# A minibinder for a LytR/AlgR family response regulator

The surface this binder covers is a patch of helices and loops, with isoleucine and aromatic side chains lying among acidic and polar ones. It belongs to a LytR/AlgR family response regulator transcription factor from Bacteroidales, and the sequence used may be just one domain of that protein.

Target sequence: MNKIKAVIIEDEFPAARLLNKMIQKVRPEWEVTVLPGTIEGAVSWFNENPHPDIIFLDIQLNDGISFIFIEQAQPQSMIVFTTAYDEYAVRAFTVNSIDYLLKPIHEERLLEAILKFERLFALSSEYTYHYCPLKMDKVK

Starting binder, 81 residues: SEKEREKVMLLLSIEILKAMLDRALRKGFISKEDYERVKKKIDELKRRVEEGKEEFNDLLKALREIYMEIREYTKEGKERQ

In silico complex, binder last:
């Protein structure tokens, strides 16, 4: 079984480092890569590399809102959003993600998101299901 | 279709702009006058997206400009606090 490949897209480097450490603590076997915290840089990376199994994606990036990254890169990855904006977490969850983590990220919430990913990933290995870009649900 | 997907993604991004702007006001990072001015820009961008007559990249450029403006208010506000 190949290692799970995870990517972090976060524009604040200390936050990216912290999340990386938290993921490695609960899943030391995962291969975690921290990408540039821009839409442009992340899209470039996805154009040049195999897509990861899971993305931890900040809604806000240095050069825009990460929904635009999803449209431009059309990642074949499951997405967990991260954000400081708790009143809108439900909208992002219902459209483009398997889970949603409010900053500051708590270990229990991260573990729950990881476990959900692993359950869905095991199921998707029996069927080809590409959630992202997902079938579009409206936010409004 | 590609056009429908682009429209949905722009509309979702506009909802995030609204949330960012509202938060900036609640945190005191932006004046009420500047809030109303930026809110009008967001509403106009939404209308442009809903009309569907402009190219995706033109709408994306406008979206990014508003995003960067709100982000600048947030950055300046945090520095004062």
């Amino acid at each position: 079984m190949n290692k799970i490949k995870a990517v972090i897209i976060e524009d604040e480097f200390p936050a990216a480092r912290l999340l990386n450490k938290m993921i490695q603590k609960v899943r030391p076997e995962w291969e975690v890569t921290v990408l540039p915290g821009t839409i442009e840089g992340a899209v470039s990376w996805f154009n040049e590399n195999p897509h990861p199994d899971i993305i931890f994606l900040d809604i806000q990036l240095n050069d825009g809102i990460s929904f635009i990254f999803i449209e431009q890169a059309q990642p074949q990855s499951m997405i967990v959003f991260t954000t400081a904006y708790d009143e809108y977490a439900v909208r992002a969850f219902t459209v483009n993600s398997i889970d949603y983590l409010l900053k500051p990220i708590h270990e229990e919430r991260l573990l729950e998101a990881i476990l959900k990913f692993e359950r869905l990933f095991a199921l998707s290995s029996e069927y080809t299901y590409h959630y992202c870009p997902l079938k579009m649900d409206k936010v409004k | 279709s590609e056009k429908e997907r682009e429209k949905v993604m722009l509309l979702l991004s506009i909802e995030i702009l609204k949330a960012m702007l509202d938060r900036a006001l609640r945190k005191g990072f932006i004046s009420k006058e500047d809030y109303e001015r930026v809110k009008k820009k967001i509403d106009e961008l939404k209308r442009r997206v809903e009309e569907g007559k402009e190219e995706f990249n033109d709408l994306l450029k406008a979206l990014r400009e508003i995003y960067m403006e709100i982000r600048e208010y947030t950055k300046e506000g945090k520095e004062r606090q």

The binder's first helix lies across the target's Ile65, Phe67, Glu71 and Tyr88. Its third helix meets the target's Ile68 and the loop from Leu61 to Ile65.

All structures and binding outcomes here come from a structure prediction model, and none is measured. Each variant is made from, and compared with, the best design so far, which we call the reference.

## 1. Binder position 71

What lysine in place of Arg71 does, basically, is leave predicted binding as it was. The arginine, on the third helix, forms a salt bridge with the target's Asp11 and hydrogen bonds to its Asn62. Lysine keeps the positive charge but only grazes these residues. Losing such contacts makes little difference, which suggests that they contribute less than their appearance implies. The starting design remains the reference.

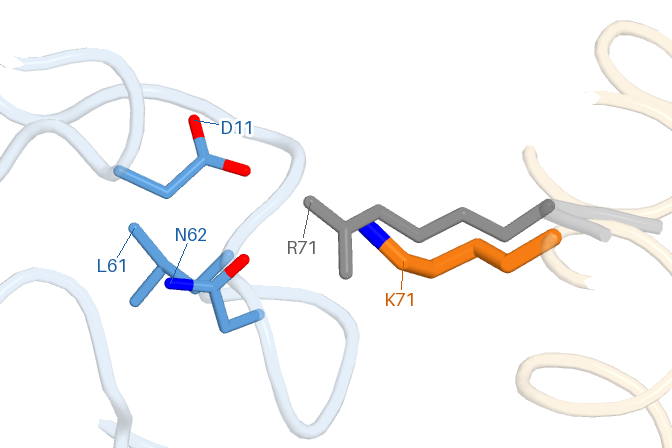
Lysine (orange) in place of Arg71 (gray), with the target's Asp11, Leu61 and Asn62 in blue. The close-ups each come from a single predicted structure, whose polar contacts are dashed; the text counts only contacts that most of the models share.

## 2. Binder position 12

In our computational screen, phenylalanine in place of Leu12 is predicted to weaken binding. The leucine, on the first helix, rests against the target's Phe67. The variant cannot be placed on the target with confidence, so there are no new contacts to interpret. A rigid ring may be too bulky here, and leucine stays.

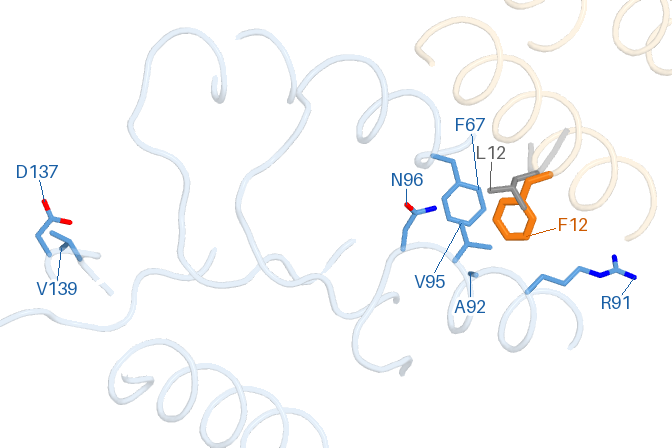
Phenylalanine in place of Leu12, with target residues including Phe67, Ala92 and Val95.

## 3. Binder position 68

With leucine in place of Met68, predicted binding is on par with that of the reference. The methionine, on the third helix, only brushes the target's Asn62 and Asp63, and leucine brushes Asn62. Exchanging hydrophobic side chains at this polar fringe seems to matter little, and the change is not kept.

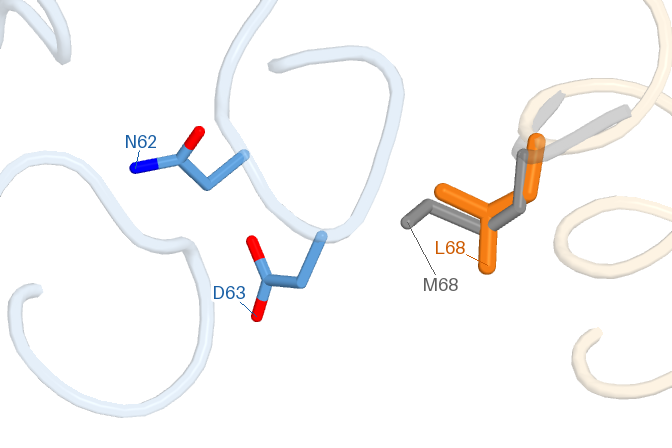
Leucine in place of Met68, beside the target's Asn62 and Asp63.

## 4. Binder positions 9 and 23

The short version for tyrosine in place of Met9, together with histidine in place of Arg23: likely better binding. Both sit on the first helix. Where methionine lies against the target's Glu71, tyrosine also reaches Phe67 and Ile70, covering more hydrophobic surface. Histidine preserves the arginine's contact with the target's Tyr85. Elsewhere, the binder's Glu15 loses its salt bridge to the target's Arg91.

The broader packing is a plausible source of the gain, but this variant cannot divide the credit between its changes. Both enter the new reference.

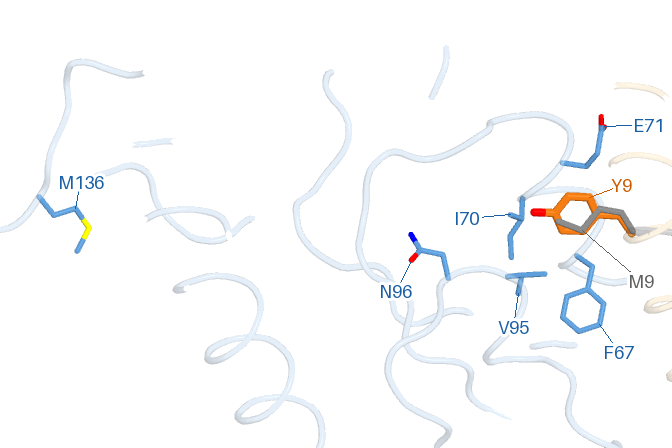
Tyrosine in place of Met9, with target residues including Phe67, Ile70 and Glu71.

## 5. Binder position 6

Glutamine in place of Glu6 yields a binder predicted to hold the target more tightly. The glutamate, on the first helix, puts a negative charge close to the target's Glu71, also negative. Glutamine is nearly the same shape but neutral, and it both rests against Glu71 and hydrogen bonds to it. Relief of the repulsion probably helps, and this variant becomes the reference.

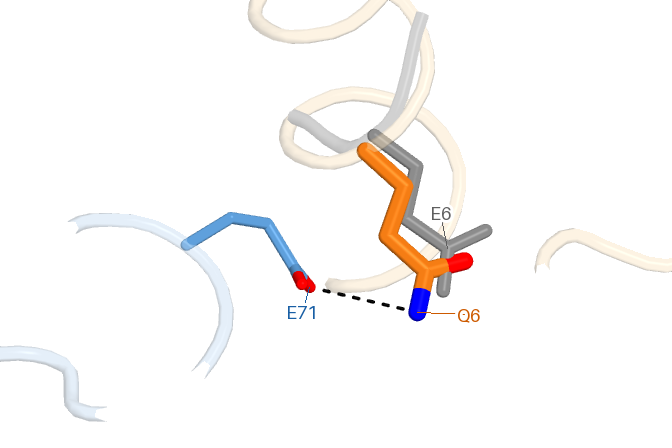
Glutamine in place of Glu6, next to the target's Glu71.

## 6. Binder position 9

What methionine in place of Tyr9 does is sharply reduce predicted binding. Methionine touches the target's Phe67, Ile68 and Glu71 but gives up Ile70. The binder's Ser13 also loses contact with the target's Ile65, while its Arg64 settles against the target's Asp63. Because His23 is still present, this reversal shows that the model prefers tyrosine to methionine in its own right. Tyr9 stays.

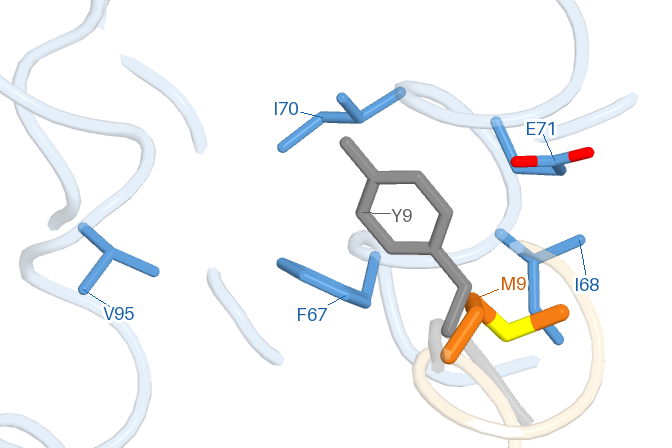
Methionine in place of Tyr9, with target residues including Phe67, Ile68, Ile70 and Glu71.

## 7. Binder position 15

Our screen predicts that glutamine in place of Glu15 leaves binding about the same. In the reference, this first-helix glutamate makes only glancing contact with the target's Arg91, and glutamine is similarly marginal at Ala89. With the salt bridge already gone, the charge apparently has little to do. The reference keeps Glu15.

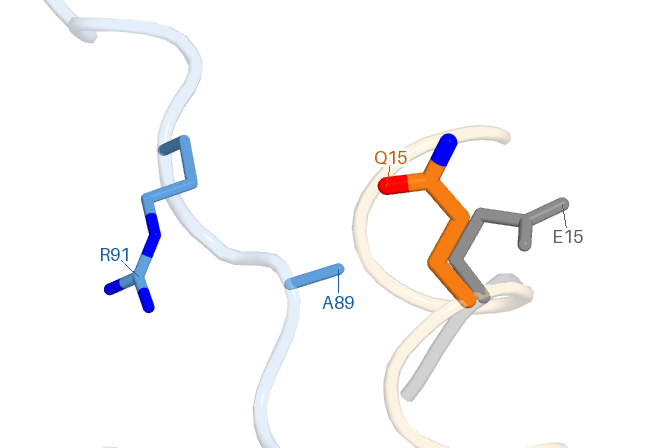
Glutamine in place of Glu15, near the target's Ala89 and Arg91.

## 8. Binder positions 9 and 64

With methionine in place of Tyr9 and histidine in place of Arg64, predicted binding is far worse than that of the reference. Of the tyrosine's target partners, methionine retains only Phe67. On the third helix, histidine loses the arginine's hydrogen bond to the backbone of the target's Asp63. Methionine alone is already very costly in variant 6, so we cannot tell whether histidine adds harm. Neither change is kept.

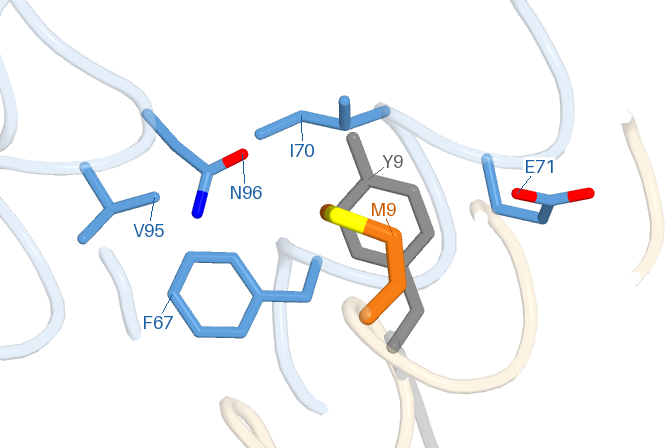
Methionine in place of Tyr9, with target residues including Phe67, Ile70 and Glu71.

## 9. Binder positions 6 and 12

The short version for tyrosine in place of Gln6, plus tryptophan in place of Leu12: likely much worse binding. Tyrosine still leans on the target's Glu71 but lacks the glutamine's hydrogen bond. Tryptophan keeps the contact with the target's Phe67 and adds Val95. Crowding at position 12 would fit variant 2, although either change could be responsible. Both are dropped.

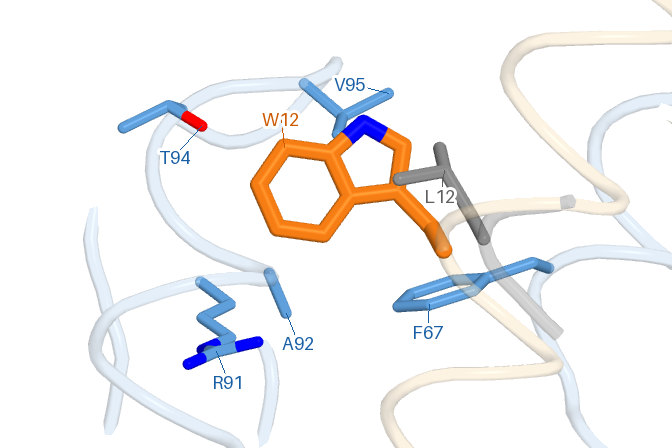
Tryptophan in place of Leu12, with target residues including Phe67 and Val95.

## 10. Binder position 63

Alanine in place of Leu63 yields a much looser binder in the prediction. The leucine reaches from the third helix to the target's Ile68, whereas alanine makes no lasting contact with the target. As in variant 6, the binder's Ser13 leaves the target's Ile65 and its Arg64 meets Asp63. Shortening the side chain probably leaves a gap in the hydrophobic packing, so leucine stays.

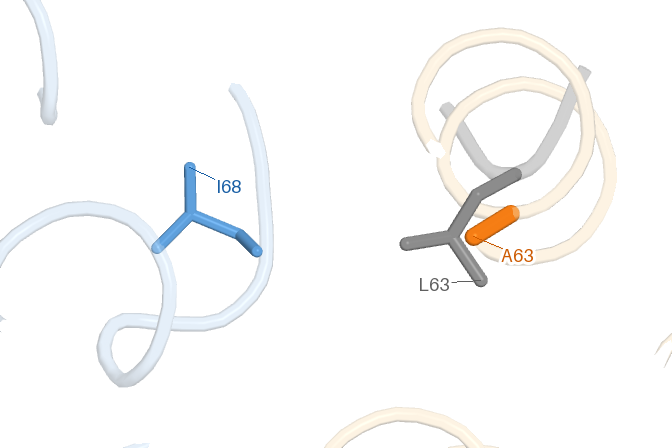
Alanine in place of Leu63, opposite the target's Ile68.

## 11. Binder positions 19 and 56

What lysine in place of Ala19 and leucine in place of Phe56 do together is greatly reduce predicted binding. In the reference, the first-helix alanine sits against the target's Tyr88, and the third-helix phenylalanine against its Glu71. The model finds no reliable arrangement for the variant. A long, charged lysine may not fit where a methyl group does, or leucine may cover too little surface. The pair cannot be untangled, and neither is kept.

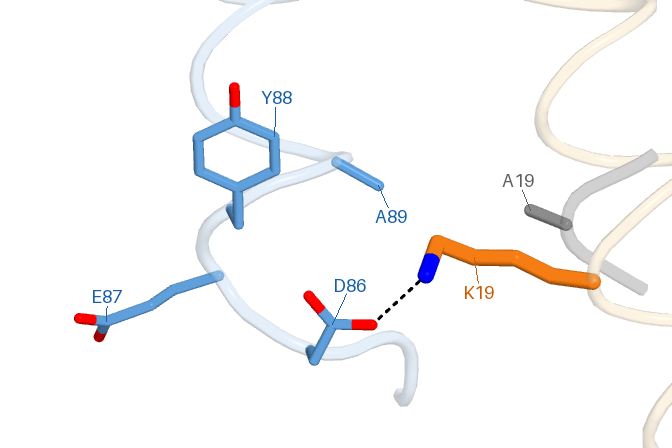
Lysine in place of Ala19, by the target's loop from Asp86 to Ala89.

## 12. Binder position 9

In our screen, proline in place of Tyr9 is predicted to leave binding roughly unchanged. Proline touches the target's Phe67 and Glu71 but not Ile70. This is surprising, since proline tends to disrupt helices and methionine, which also misses Ile70, fares so poorly. The contacts do not explain the difference, and we cannot claim that this position requires an aromatic ring or contact with Ile70. The reference keeps tyrosine.

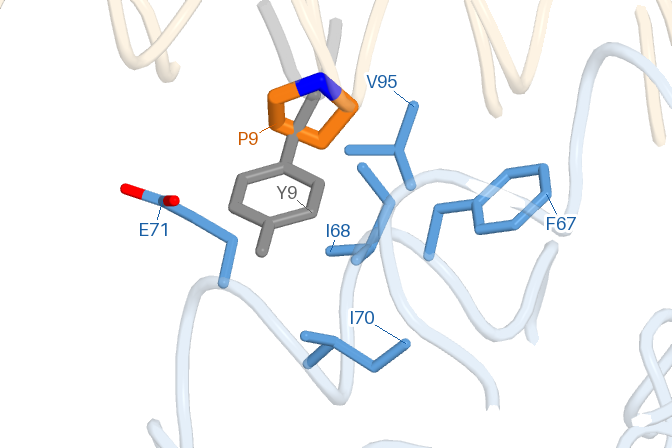
Proline in place of Tyr9, with target residues including Phe67, Ile70 and Glu71.

## 13. Binder position 13

With tryptophan in place of Ser13, predicted binding falls far below that of the reference. The small serine on the first helix fits against the target's Ile65. With tryptophan, the binder's placement becomes too uncertain to read contacts from. The likely reason is that the two surfaces approach too closely here for so large a side chain. Serine stays.

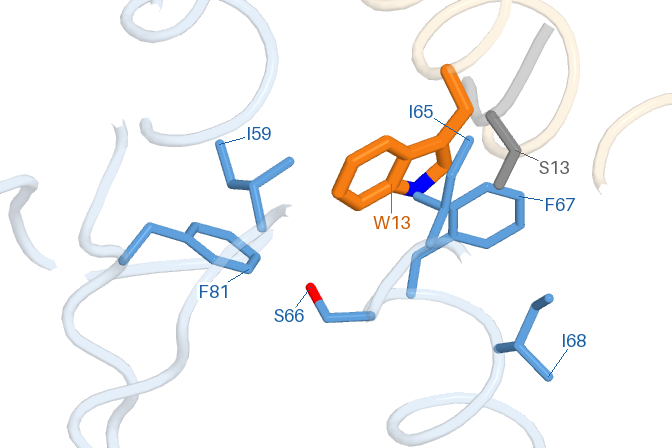
Tryptophan in place of Ser13, with target residues including Ile59, Ile65, Phe67 and Ile68.

## 14. Binder position 8

The short version for tyrosine in place of Val8: likely much better binding. The valine, on the first helix, has no consistent contact with the target. Tyrosine is longer, carries a hydroxyl group and hydrogen bonds to the target's Asn96. The binder's Arg5 also gains contact with the target's Gln74. The change appears to extend the interface while preserving what is already there, and this variant becomes the reference.

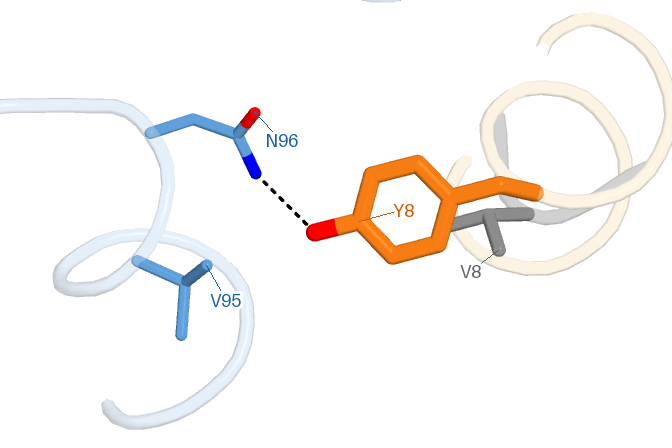
Tyrosine in place of Val8, near the target's Val95 and Asn96.

## 15. Binder position 63

Phenylalanine in place of Leu63 yields a binder predicted to be looser than the reference. The ring meets the target's Ile65 instead of Ile68, and the binder's Leu17 loses its own contact with Ile65. Taken with the alanine result, this suggests that the site favors leucine's particular size and shape. Leu63 is retained.

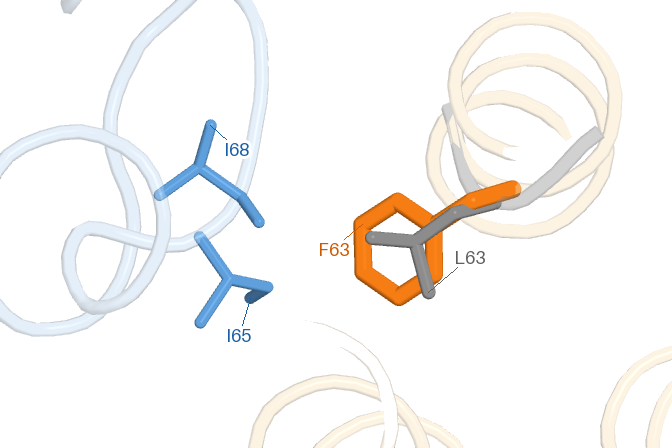
Phenylalanine in place of Leu63, with the target's Ile65 and Ile68.

## 16. Binder position 8

What isoleucine in place of Tyr8 does is cut predicted binding substantially. Like valine, isoleucine fails to engage the target. The hydrogen bond to the target's Asn96 disappears, as does the contact between the binder's Arg5 and the target's Gln74. This supports the idea that position 8 benefits from reach and a polar tip, though it does not separate the two. Tyrosine stays.

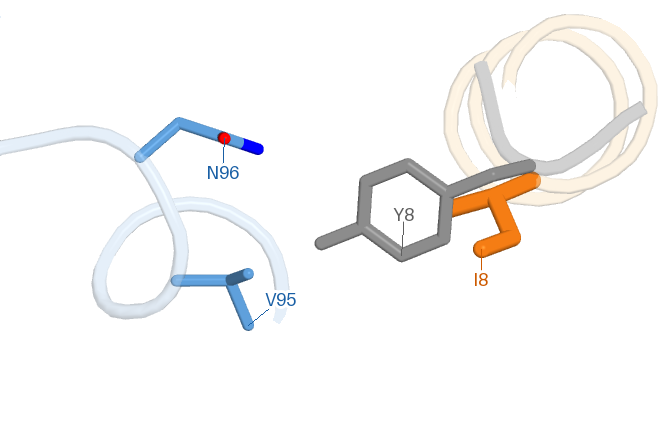
Isoleucine in place of Tyr8, near the target's Val95 and Asn96.

## 17. Binder position 60

Our screen predicts that phenylalanine in place of Leu60 weakens binding. Both side chains reach from the third helix to the target's Ile68, so the contacts alone do not account for the loss. The flat ring may fit less comfortably than the branched leucine. The reference is unchanged.

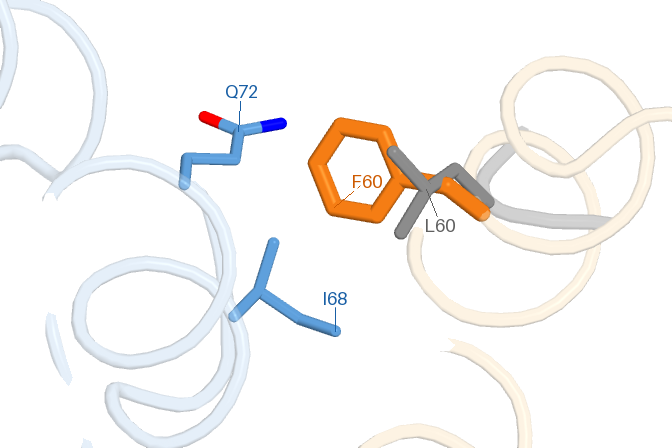
Phenylalanine in place of Leu60, with the target's Ile68 and Gln72.

## 18. Binder position 5

With methionine in place of Arg5, predicted binding is far worse than that of the reference. The arginine, near the start of the first helix, forms a salt bridge with the target's Glu71 and lies against its Gln74. Methionine is long but uncharged, and holds neither contact. Charge pairing with Glu71 therefore seems valuable, and arginine stays.

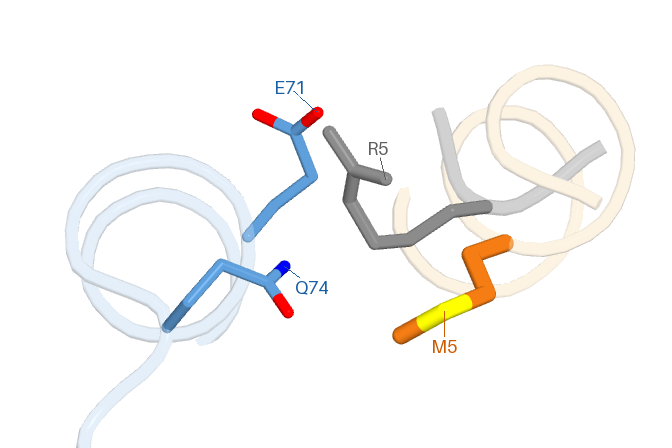
Methionine in place of Arg5, with the target's Glu71 and Gln74.

## What this target wants from a binder

The best design overall is variant 14, which differs from the start by carrying Gln6, Tyr8, Tyr9 and His23. It is predicted to bind far better than the starting design, and its modelled interface is confident.

Final sequence: SEKERQKYYLLLSIEILKAMLDHALRKGFISKEDYERVKKKIDELKRRVEEGKEEFNDLLKALREIYMEIREYTKEGKERQ

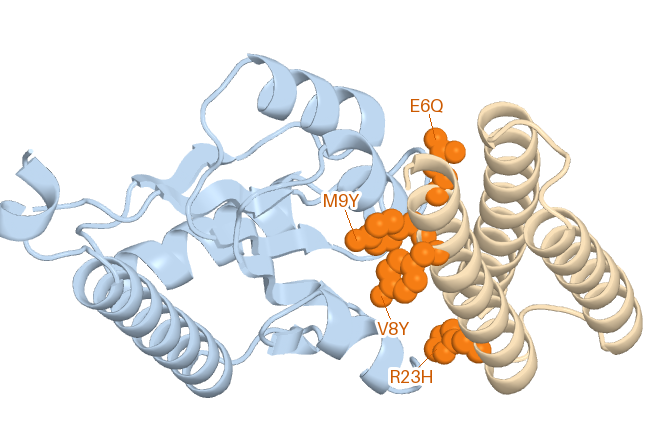
The final complex, with the target in pale blue, the binder in pale orange and the side chains that differ from the start as orange spheres.

The predictions favor a polar edge matched to the target's Glu71 and Asn96. Near Glu71, that means positive arginine at binder position 5 and neutral glutamine at 6, although the final model shows Gln6 packing without its hydrogen bond. Toward Asn96, it means tyrosine at 8. Tyr9 also hydrogen bonds to Asn96 in the final model while covering the target's Phe67 and Ile70, but the tolerance of proline leaves its requirements unclear.

In the center, the predictions favor close hydrophobic packing without extra bulk. The binder's Leu12 meets the target's Phe67, Leu60 and Leu63 meet Ile68, and the small Ser13 sits against Ile65. The binder's Ile16 and Tyr67 also make broad contact, but are never varied. Its His23 meets the target's Tyr85 and Glu87, and Ala19 meets Tyr88, though neither is tested alone. Positions 15, 68 and 71 tolerate the conservative changes tried.

The predictions disfavor larger aromatic side chains at binder positions 12, 13, 60 and 63, alanine at 63, valine or isoleucine at 8, and methionine at 5 or 9. They also argue against placing a negative charge beside the target's Glu71.